# Reading a nanobody interface, one variant at a time

Target, the UPF0102 protein ISS27_00115 from Bacteria: MVVVFCTGRVSPVSKERLRLATCTESMAAEFLQKNGYRIIARNYRCGFGEIDIIASERRTICFVEVKARRSARFGLPEEAITDLKKRHITKTALAYLKDKKLNSQKLRFDVLSITYLDQRPQIRLIRDAFSLGGHYSY
Starting nanobody, the binder: QVQLVESGGGLVQAGGSLRLSCAASGFTISDNIMYWYRQAPGKEREWVAAIGGRSGKAEYADSVKGRFTISRDNAKNTVYLQMNSLKPEDTAVYYCYVYVNRHYWGQGTQVTVSA

A model of the two together, with the target as the first chain:
């Protein structure tokens, strides 16, 4: 009975996914800090969606999507980010800026890709992974 | 310091084969994931294959699986892409890529597959 494993214990696969997610978020934040980012918020949520990391790099507010994979299947910056997901990220980012009265701040959408193809994860930072659509202004 | 130089491209008839090389300097390929990408005219650059640093584990895009083989020679610090059963849709500039402390791309090598 699979539900029996839900008595506070995770299956080997589920436990590995939870451990991967925890390591991924810690590694992402640490990597960004080492690369000149200042972390402002993590796991920001509102009615439009979620943003994994909000950070600044110099004078730019960066909205960072963290993608972890056990496969090297990764294209250029827009890989695995659907148009719907980009729309939700964009709306959430604009809501954040409005709420914090940072409407005139320069913004950017970044992707931090973590690939576990080898024993050691490979971290890639894709700056400016996608841009605001023409329908948005702030 | 980091440099990637592709070679081995050319003109080949459909069904033919080519082997691309990517000579790397300024870092050790066995410590990194090495990638091949390609870009056809008017299209976005797309991932083709990757090989894991220490393990040497290889992965491929569905469109090339079974036809292309990525490999490496750690002593020469060189990555290869053996391309068999080539099709006209494989026509593209092929790029070697690595991320060490930033993104590094080779200059690209043109592969043209005629019908």
């Amino acid at each position: 009975m699979v539900v029996v494993f839900c008595t506070g214990r995770v299956s080997p696969v589920s436990k590995e996914r939870l451990r991967l997610a925890t390591c991924t978020e810690s590694m992402a934040a640490e990597f960004l800090q080492k690369n000149g980012y200042r972390i402002i918020a993590r796991n920001y949520r509102c009615g439009f969606g979620e943003i994994d990391i909000i950070a600044s790099e110099r004078r730019t507010i960066c909205f960072v999507e963290v993608k972890a994979r056990r496969s090297a299947r990764f294209g250029l910056p827009e890989e695995a980010i659907t148009d719907l997901k980009k729309r939700h990220i964009t709306k959430t980012a604009l809501a954040y800026l409005k709420d914090k009265k940072l409407n005139s701040q320069k913004l950017r959408f970044d992707v931090l890709s973590i690939t576990y193809l080898d024993q050691r994860p490979q971290i890639r930072l894709i700056r400016d992974a996608f841009s605001l659509g023409g329908h948005y202004s702030y | 310091q980091v440099q990637l130089v592709e070679s081995g491209g050319g003109l080949v008839q459909a069904g033919g084969s080519l082997r691309l090389s990517c000579a790397a300097s300024g870092f050790t390929i066995s410590d990194n994931i090495m990638y091949w990408y390609r870009q056809a005219p008017g299209k976005e650059r797309e991932w083709v294959a990757a090989i894991g640093g220490r393990s040497g584990k290889a992965e491929y895009a569905d469109s090339v699986k079974g036809r292309f083989t990525i490999s490496r020679d750690n002593a020469k610090n060189t990555v290869y892409l053996q391309m068999n059963s080539l099709k006209p849709e494989d026509t593209a500039v092929y790029y070697c890529y690595v991320y060490v402390n930033r993104h590094y791309w080779g200059q690209g090598t043109q592969v043209t597959v005629s019908a």

The starting nanobody leans on a patch of the target that mixes charge and grease. Arg73, Arg120 and Arg124 bring positive charge, Asp118 brings negative charge, and Phe74, Leu76 and Leu117 offer hydrophobic surface. The binder meets this patch with its three loops (around positions 31–35, 50–59 and 97–103) and with framework residues such as Trp47.

Every effect below is computed, not measured: each is read from how a structure prediction model rates the modelled interface, and the structures are models too. Each variant carries one or more swaps and is compared with the parent sequence, the best design so far.

## 1. Positions 35 and 52

Asparagine in place of Tyr35, with serine in place of Gly52, would impair recognition of the target. True?

True, recognition is predicted to be impaired, and the parent sequence stays. In the parent, Tyr35 in the first loop packs against the target's Ala72, while Gly52 in the second loop only brushes Leu117 and Asp118. The variant's modelled placement is too uncertain to read new contacts. Asparagine is smaller and more polar than tyrosine, which probably suits the spot beside Ala72 less well, but the two swaps can't be separated.

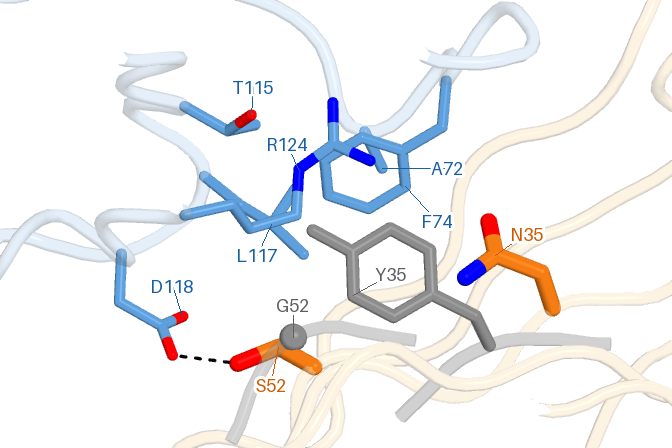
Asparagine in place of Tyr35 and serine in place of Gly52, near target residues Ala72, Phe74, Leu117 and Asp118; old side chains are gray, new ones orange and the target's residues blue. Throughout, dashed lines are the polar contacts of just the one model drawn; the text goes by what most predictions agree on, which may be fewer bonds.

## 2. Positions 54, 97 and 99

Is the trio of histidine in place of Arg54, aspartate in place of Tyr97 and arginine in place of Tyr99 an upgrade over the parent sequence for binding?

No, it's a predicted downgrade, so the parent stays. Two third-loop tyrosines are at stake: Tyr97 hydrogen-bonds to and packs on the target's Arg124, and Tyr99 packs on Ile123 and Arg124. Arg54, in the second loop, gives a backbone hydrogen bond to Asp118 but sits near the like-charged Arg120. The model finds no reliable pose for the variant. One likely problem is arginine at 99, which brings positive charge towards Arg124.

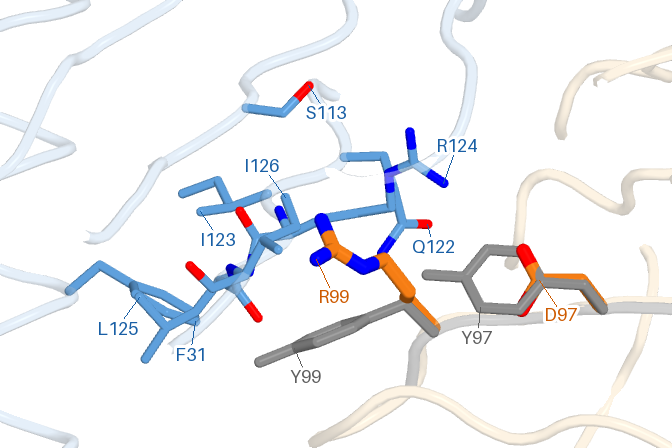
Arginine in place of Tyr99 and aspartate in place of Tyr97, laid onto the earlier design's pose, near target residues Ile123, Arg124 and Leu125.

## 3. Positions 50 and 99

If the variant with isoleucine in place of Ala50 and asparagine in place of Tyr99 were made, would it lose grip on the target?

Yes, its grip is predicted to loosen, and the parent is kept. Ala50 has only a light touch on the target's Ala72, whereas Tyr99 packs on Ile123 and Arg124. No trustworthy arrangement emerges for the new side chains. Asparagine has less surface to pack with than tyrosine, so position 99 may account for part of the loss, though the paired swap leaves that open.

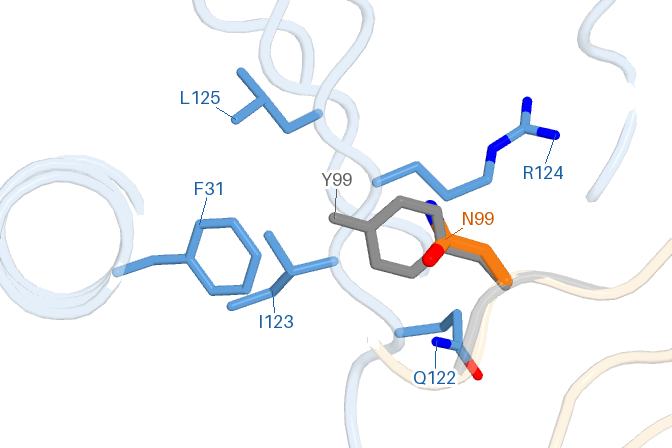
Asparagine in place of Tyr99, laid onto the earlier design's pose, near target residues Ile123, Arg124 and Leu125.

## 4. Positions 52 and 53

Is it true that arginine in place of Gly52, together with leucine in place of Gly53, would leave binding to the target unaffected?

No, binding is predicted to rise, and this variant becomes the new parent sequence. Arg52 now forms a salt bridge with the target's Asp118, packs on Leu117, Asp118 and Arg120, and uses its side chain to hydrogen-bond to the backbone of Arg120. Leu53 finds no steady partner, and the backbone hydrogen bonds that residues 53 and 54 gave to Asp118 disappear. The gain plausibly comes from pairing opposite charges at Asp118, even with Arg120 close by, but no variant tests either swap alone.

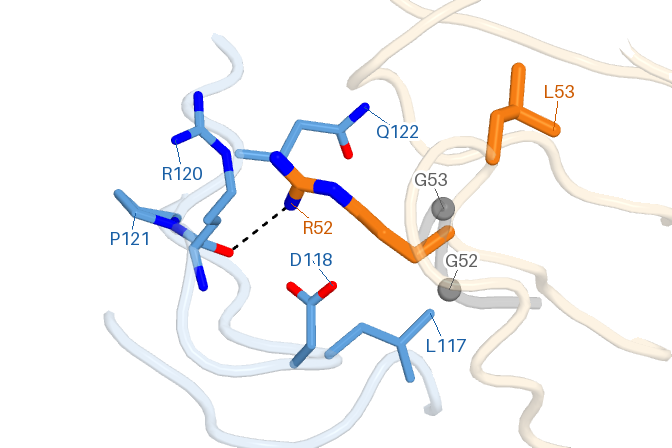
Arginine in place of Gly52 and leucine in place of Gly53, near target residues Leu117, Asp118 and Arg120.

## 5. Position 99

If isoleucine replaced Tyr99 in the binder, would the complex with the target be more or less stable?

More stable, the model predicts, and isoleucine is carried forward. Tyr99 had packed on the target's Arg124 and hydrogen-bonded to the backbone of Leu125. Ile99 packs on Arg124 and Ile126 instead, a greasy side chain meeting a greasy neighbor, which likely helps. The whole pose also shifts. Asp31 gains a backbone hydrogen bond to Arg124, Asn32 a hydrogen bond to the same residue, and Ile33 packs on Thr115. In exchange, Tyr35 loses its hydrogen bond to Gln122, and Tyr97 its packing on Arg124.

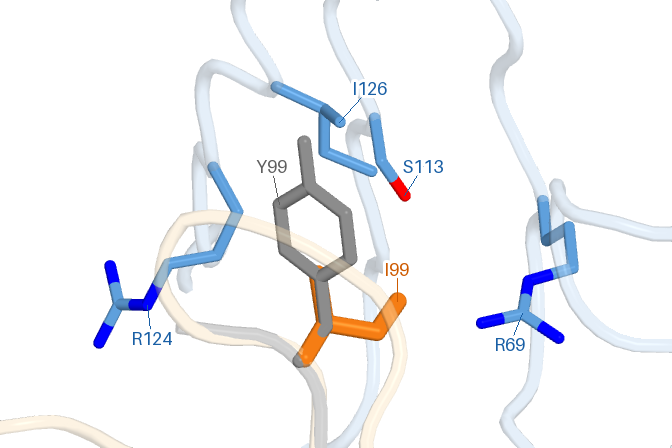
Isoleucine in place of Tyr99, with the old binder laid onto the new pose, near target residues Ser113, Arg124 and Ile126.

## 6. Positions 31 and 99

Valine in place of Asp31, with phenylalanine in place of Ile99, would impair recognition of the target. True?

True, and the predicted impairment is large; the parent stays. In the parent, first-loop Asp31 forms a salt bridge with the target's Arg120, and its backbone hydrogen-bonds to Gln122 and Arg124. Ile99 packs on Arg124 and Ile126. The variant yields no dependable pose. Valine carries no charge, so it cannot replace the salt bridge, a probable part of the loss. Phenylalanine's share can't be singled out.

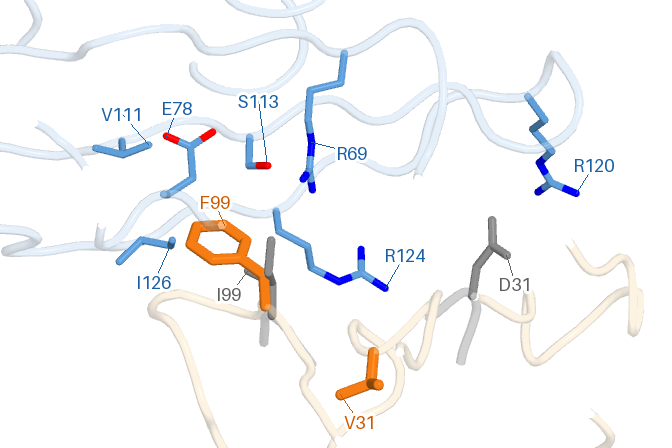
Phenylalanine in place of Ile99 and valine in place of Asp31, laid onto the earlier design's pose, near target residues Glu78, Arg120, Arg124 and Ile126.

## 7. Positions 32 and 54

Is aspartate in place of Asn32, along with serine in place of Arg54, an upgrade over the parent sequence for binding?

Yes, it's a predicted upgrade, and both swaps join the parent. Asn32 had a hydrogen bond to the target's Arg124; Asp32 forms a salt bridge with it. Arg54 had been a like charge near Arg120, and Ser54 merely grazes that residue. There are costs at Asp118, where Arg52 loses its salt bridge and Ser55 its hydrogen bond. Both swaps improve the charge balance beside target arginines, which may be why the variant gains, but their shares are unknown.

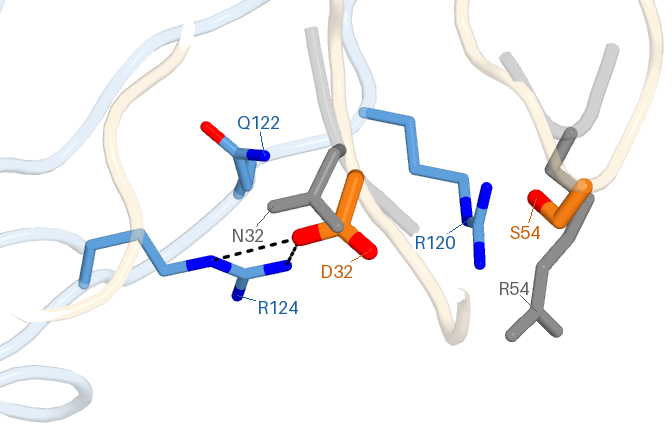
Aspartate in place of Asn32 and serine in place of Arg54, near target residues Arg120, Gln122 and Arg124.

## 8. Positions 52 and 99

If the variant with glycine in place of Arg52 and tyrosine in place of Ile99 were made, would it lose grip on the target?

Yes, its grip is predicted to loosen greatly, and the parent is unchanged. These swaps restore the starting residues at both positions. Arg52 no longer has its salt bridge, but its side chain still hydrogen-bonds to the backbone of the target's Arg120 and packs there. Ile99 packs on Glu78, Arg124 and Ile126 and gives a backbone hydrogen bond to Arg124. The variant's pose is unreliable. Glycine has no side chain to do Arg52's work, which probably contributes.

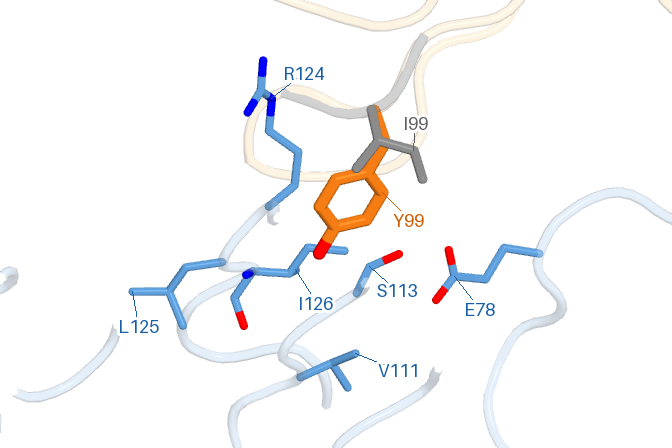
Tyrosine in place of Ile99, laid onto the earlier design's pose, near target residues Glu78, Arg124 and Ile126.

## 9. Positions 32 and 99

Is it true that tryptophan in place of Asp32, plus glycine in place of Ile99, would leave binding to the target unaffected?

No, binding is predicted to drop sharply, and the parent holds. Asp32 supplies the salt bridge to the target's Arg124, while Ile99 packs on Glu78, Arg124 and Ile126. The model can't place the variant with confidence. Tryptophan is neutral and glycine lacks a side chain, so the likely losses are a charge pair and a hydrophobic contact, in proportions this pairing can't reveal.

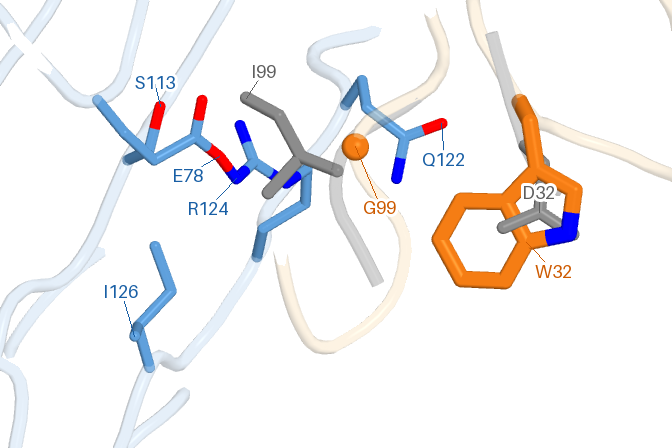
Glycine in place of Ile99 and tryptophan in place of Asp32, near target residues Glu78, Arg124 and Ile126.

## 10. Positions 52, 102 and 103

If serine in place of Arg52, glutamine in place of Arg102 and aspartate in place of His103 all went into the binder, would the complex with the target be more or less stable?

Much less stable, by prediction, so the parent remains. Arg52 holds the backbone of the target's Arg120 through its side chain, Arg102 lightly meets Ile126, and His103 packs on Glu78 and Ile126. None of the replacements settles into a readable position. Aspartate at 103 would put negative charge near Glu78, a plausible source of trouble, but three swaps at once hide the individual effects.

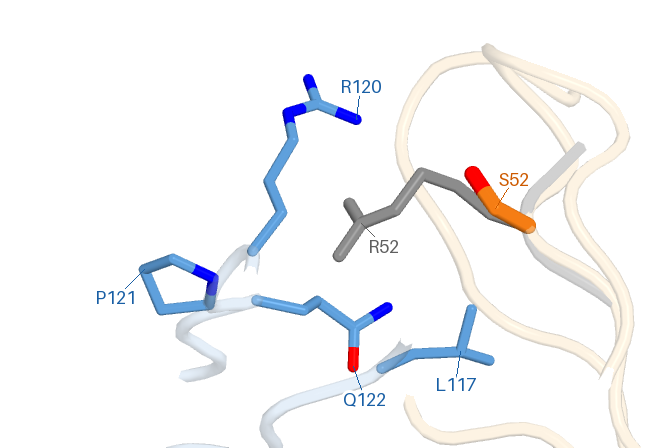
Serine in place of Arg52, laid onto the earlier design's pose, near target residues Leu117, Arg120 and Gln122.

## 11. Positions 35, 100 and 102

Phenylalanine in place of Tyr35, methionine in place of Val100 and glutamine in place of Arg102 would together impair recognition of the target. True?

Not true; recognition is predicted to improve, and the trio enters the parent sequence. Tyr35 only skimmed the target's Ala72 and Thr115, whereas Phe35 packs on Phe74. Met100 makes light contact with Arg124, Leu125 and Ile126, and Gln102 keeps a faint touch on Ile126. Nearby, the side chain of Tyr37 gains a hydrogen bond to the backbone of Phe74, while Trp47 trades Ala72 and Arg73 for Ser71. Phenylalanine, lacking tyrosine's hydroxyl, probably suits greasy Phe74, though the credit belongs to the set.

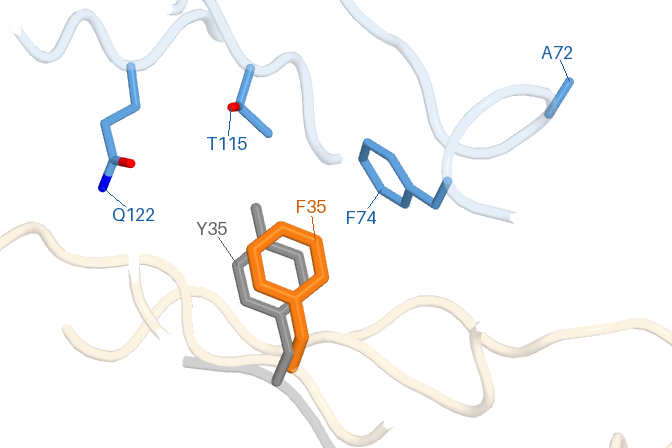
Phenylalanine in place of Tyr35, near target residues Ala72, Phe74 and Thr115.

## 12. Position 100

Is tryptophan in place of Met100 an upgrade over the parent sequence for binding?

No, it's a predicted downgrade, and methionine stays. Met100 touches the target's Arg124, Leu125 and Ile126 only lightly, while Trp100 packs firmly on Arg124, and Ile99 gains packing on Ile126. Elsewhere, Tyr37 loses its hydrogen bond to the backbone of Phe74 and its packing on Leu76, and Arg45 loses its packing on Pro77. The bulk of tryptophan may cost more at these framework contacts than it earns at Arg124.

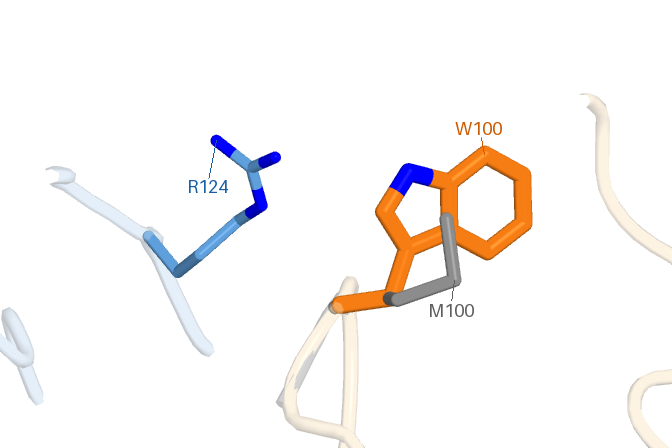
Tryptophan in place of Met100, near target residue Arg124.

## 13. Positions 52, 54 and 97

If the variant with threonine in place of Arg52, aspartate in place of Ser54 and glutamine in place of Tyr97 were made, would it lose grip on the target?

Yes, a large loss of grip is predicted, and the parent is retained. Arg52 packs on the target's Arg120 and hydrogen-bonds to its backbone; Ser54 brushes the same residue, and Tyr97 skims Glu78 and Glu79. The variant has no convincing pose. Aspartate at 54 might look attractive beside Arg120, yet it does not rescue the set. Threonine is too short to match arginine's reach, a likely factor.

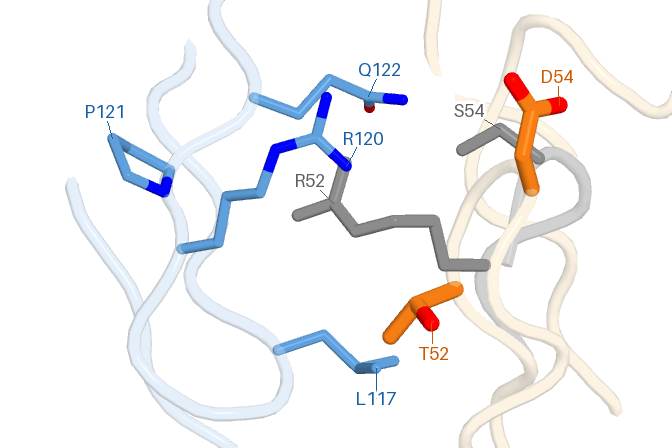
Threonine in place of Arg52 and aspartate in place of Ser54, laid onto the earlier design's pose, near target residues Leu117, Arg120 and Gln122.

## 14. Positions 52, 101 and 103

Is it true that alanine in place of Arg52, glycine in place of Asn101 and aspartate in place of His103 would leave binding to the target unaffected?

No, binding is predicted to fall steeply, and the parent stands. Arg52 has its usual hold on the target's Arg120, Asn101 grazes Leu125, Ile126 and Arg127, and His103 packs on Glu78, Glu79 and Ile126. The new contacts can't be read reliably. Aspartate at 103 would face two glutamates of like charge, which probably hurts, alongside whatever the loss of Arg52 costs.

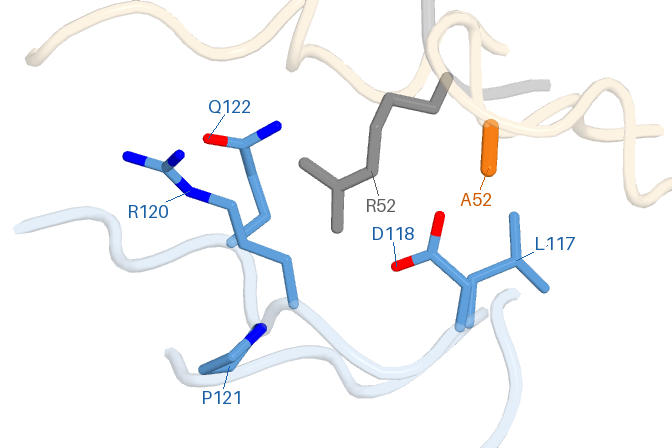
Alanine in place of Arg52, near target residues Leu117, Asp118 and Arg120.

## 15. Positions 52 and 101

If tyrosine in place of Arg52 and tryptophan in place of Asn101 went into the binder, would the complex with the target be more or less stable?

Far less stable, according to the prediction, so neither swap is kept. The parent's Arg52 packs on the target's Arg120 and hydrogen-bonds to its backbone, while Asn101 has only light contact with Leu125, Ile126 and Arg127. The variant's pose is not dependable. Tyrosine is large but lacks arginine's charge, so size alone may not be enough at 52; the bulky tryptophan could equally be to blame.

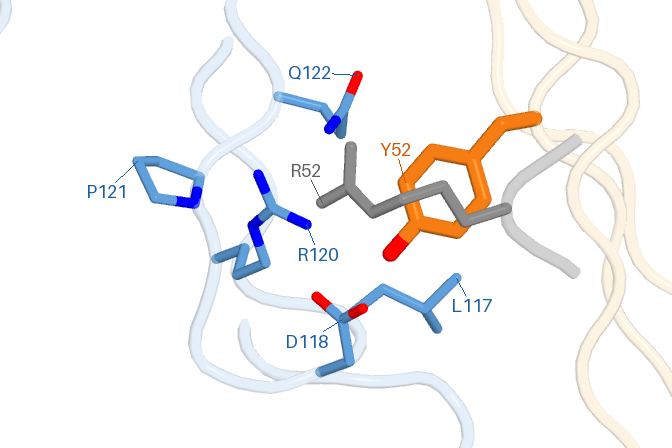
Tyrosine in place of Arg52, near target residues Leu117, Asp118 and Arg120.

## 16. Positions 32, 97 and 99

Glutamate in place of Asp32, phenylalanine in place of Tyr97 and tryptophan in place of Ile99 would impair recognition of the target. True?

True, with a large predicted impairment, and the parent is kept. Asp32 forms the salt bridge with the target's Arg124, Tyr97 lightly touches Glu78 and Glu79, and Ile99 packs on Glu78, Ser113 and Arg124. No firm pose is predicted for the variant. Glutamate keeps the negative charge, so lost charge does not explain the result. Tryptophan is much bulkier than isoleucine and may fit poorly, but that remains a guess.

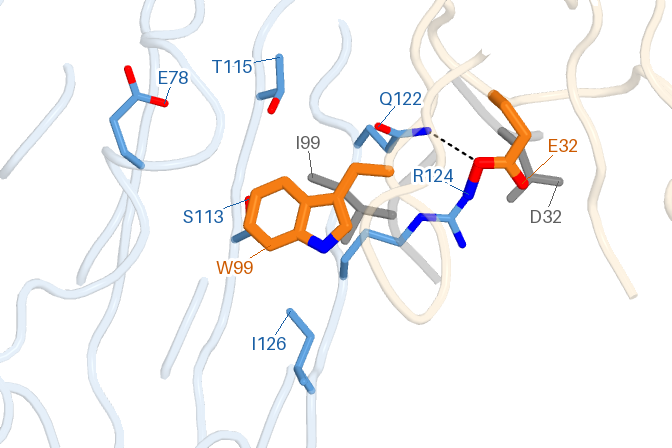
Tryptophan in place of Ile99 and glutamate in place of Asp32, near target residues Glu78, Ser113, Arg124 and Ile126.

## 17. Positions 59 and 99

Is tyrosine in place of Glu59, with leucine in place of Ile99, an upgrade over the parent sequence for binding?

No, it's a large predicted downgrade, and the parent stays. Glu59 hydrogen-bonds to the target's Ser71 and, through its side chain, to the backbone of Asp118, and packs on Leu117. Tyr59 keeps Leu117 and bonds to Asp118 but loses Ser71. Leu99 packs on Arg124 and Ile126, giving up Glu78 and Ser113. Arg52 even regains its salt bridge with Asp118, while Ile33, Arg45 and Trp47 each lose a contact. These mixed changes don't fully explain so large a fall.

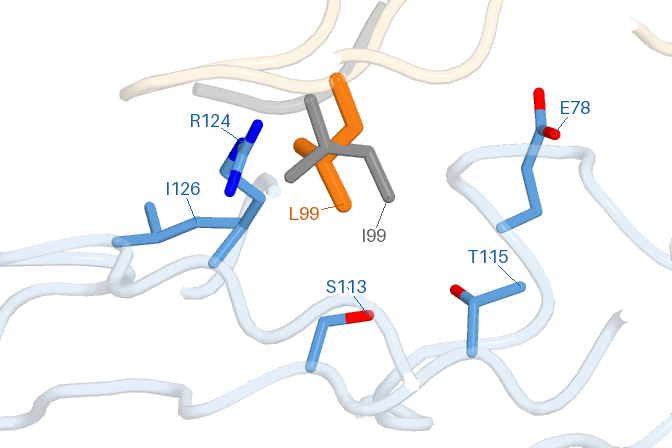
Leucine in place of Ile99, near target residues Glu78, Ser113, Arg124 and Ile126.

## The design that comes out on top

The best design overall is the parent sequence formed in the eleventh variant. It differs from the start by Asp32, Phe35, Arg52, Leu53, Ser54, Ile99, Met100 and Gln102, and it is predicted to bind far better than the start, with a confidently modelled interface.

Final nanobody: QVQLVESGGGLVQAGGSLRLSCAASGFTISDDIMFWYRQAPGKEREWVAAIRLSSGKAEYADSVKGRFTISRDNAKNTVYLQMNSLKPEDTAVYYCYVIMNQHYWGQGTQVTVSA

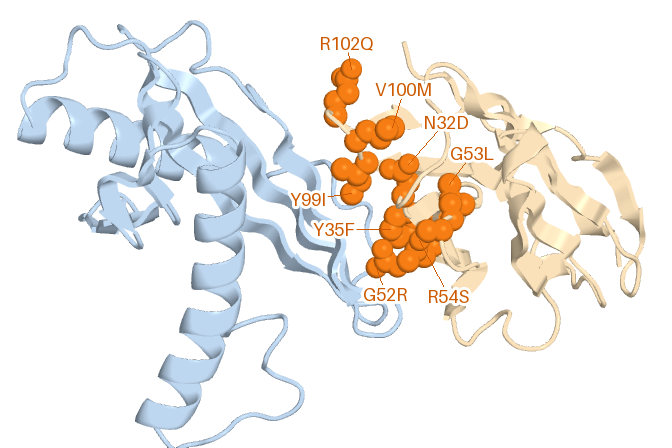
The whole final complex, with the target in pale blue, the binder in pale orange and the side chains that differ from the start as orange spheres.

## What this target wants from a binder

The predictions favor negative charge in the first loop, facing the target's arginines: Asp31 pairs with Arg120 and Asp32 with Arg124. At 32, even glutamate appears only in a failing set, so aspartate is the safer choice.

At 52, they favor arginine, whose side chain holds the backbone of Arg120. Glycine, serine, threonine, alanine and tyrosine all accompany large predicted losses there, though always alongside other swaps.

At 99, they favor isoleucine, the one replacement tested alone there. Charged, polar, aromatic and missing side chains all appear in weaker variants, and so does the closely related leucine, but each came with a partner swap.

At 35, an aromatic, preferably phenylalanine, suits the greasy surface near Phe74. At 100, methionine is favored over tryptophan. Keeping His103 and Glu59 looks prudent, as do the framework contacts of Tyr37, Arg45, Trp47 and Trp105 around Ser71 to Glu79.

What to avoid, on these predictions, is positive charge aimed at Arg124, negative charge near Glu78 and Glu79, and bulk that gains one contact while disturbing the framework's hold.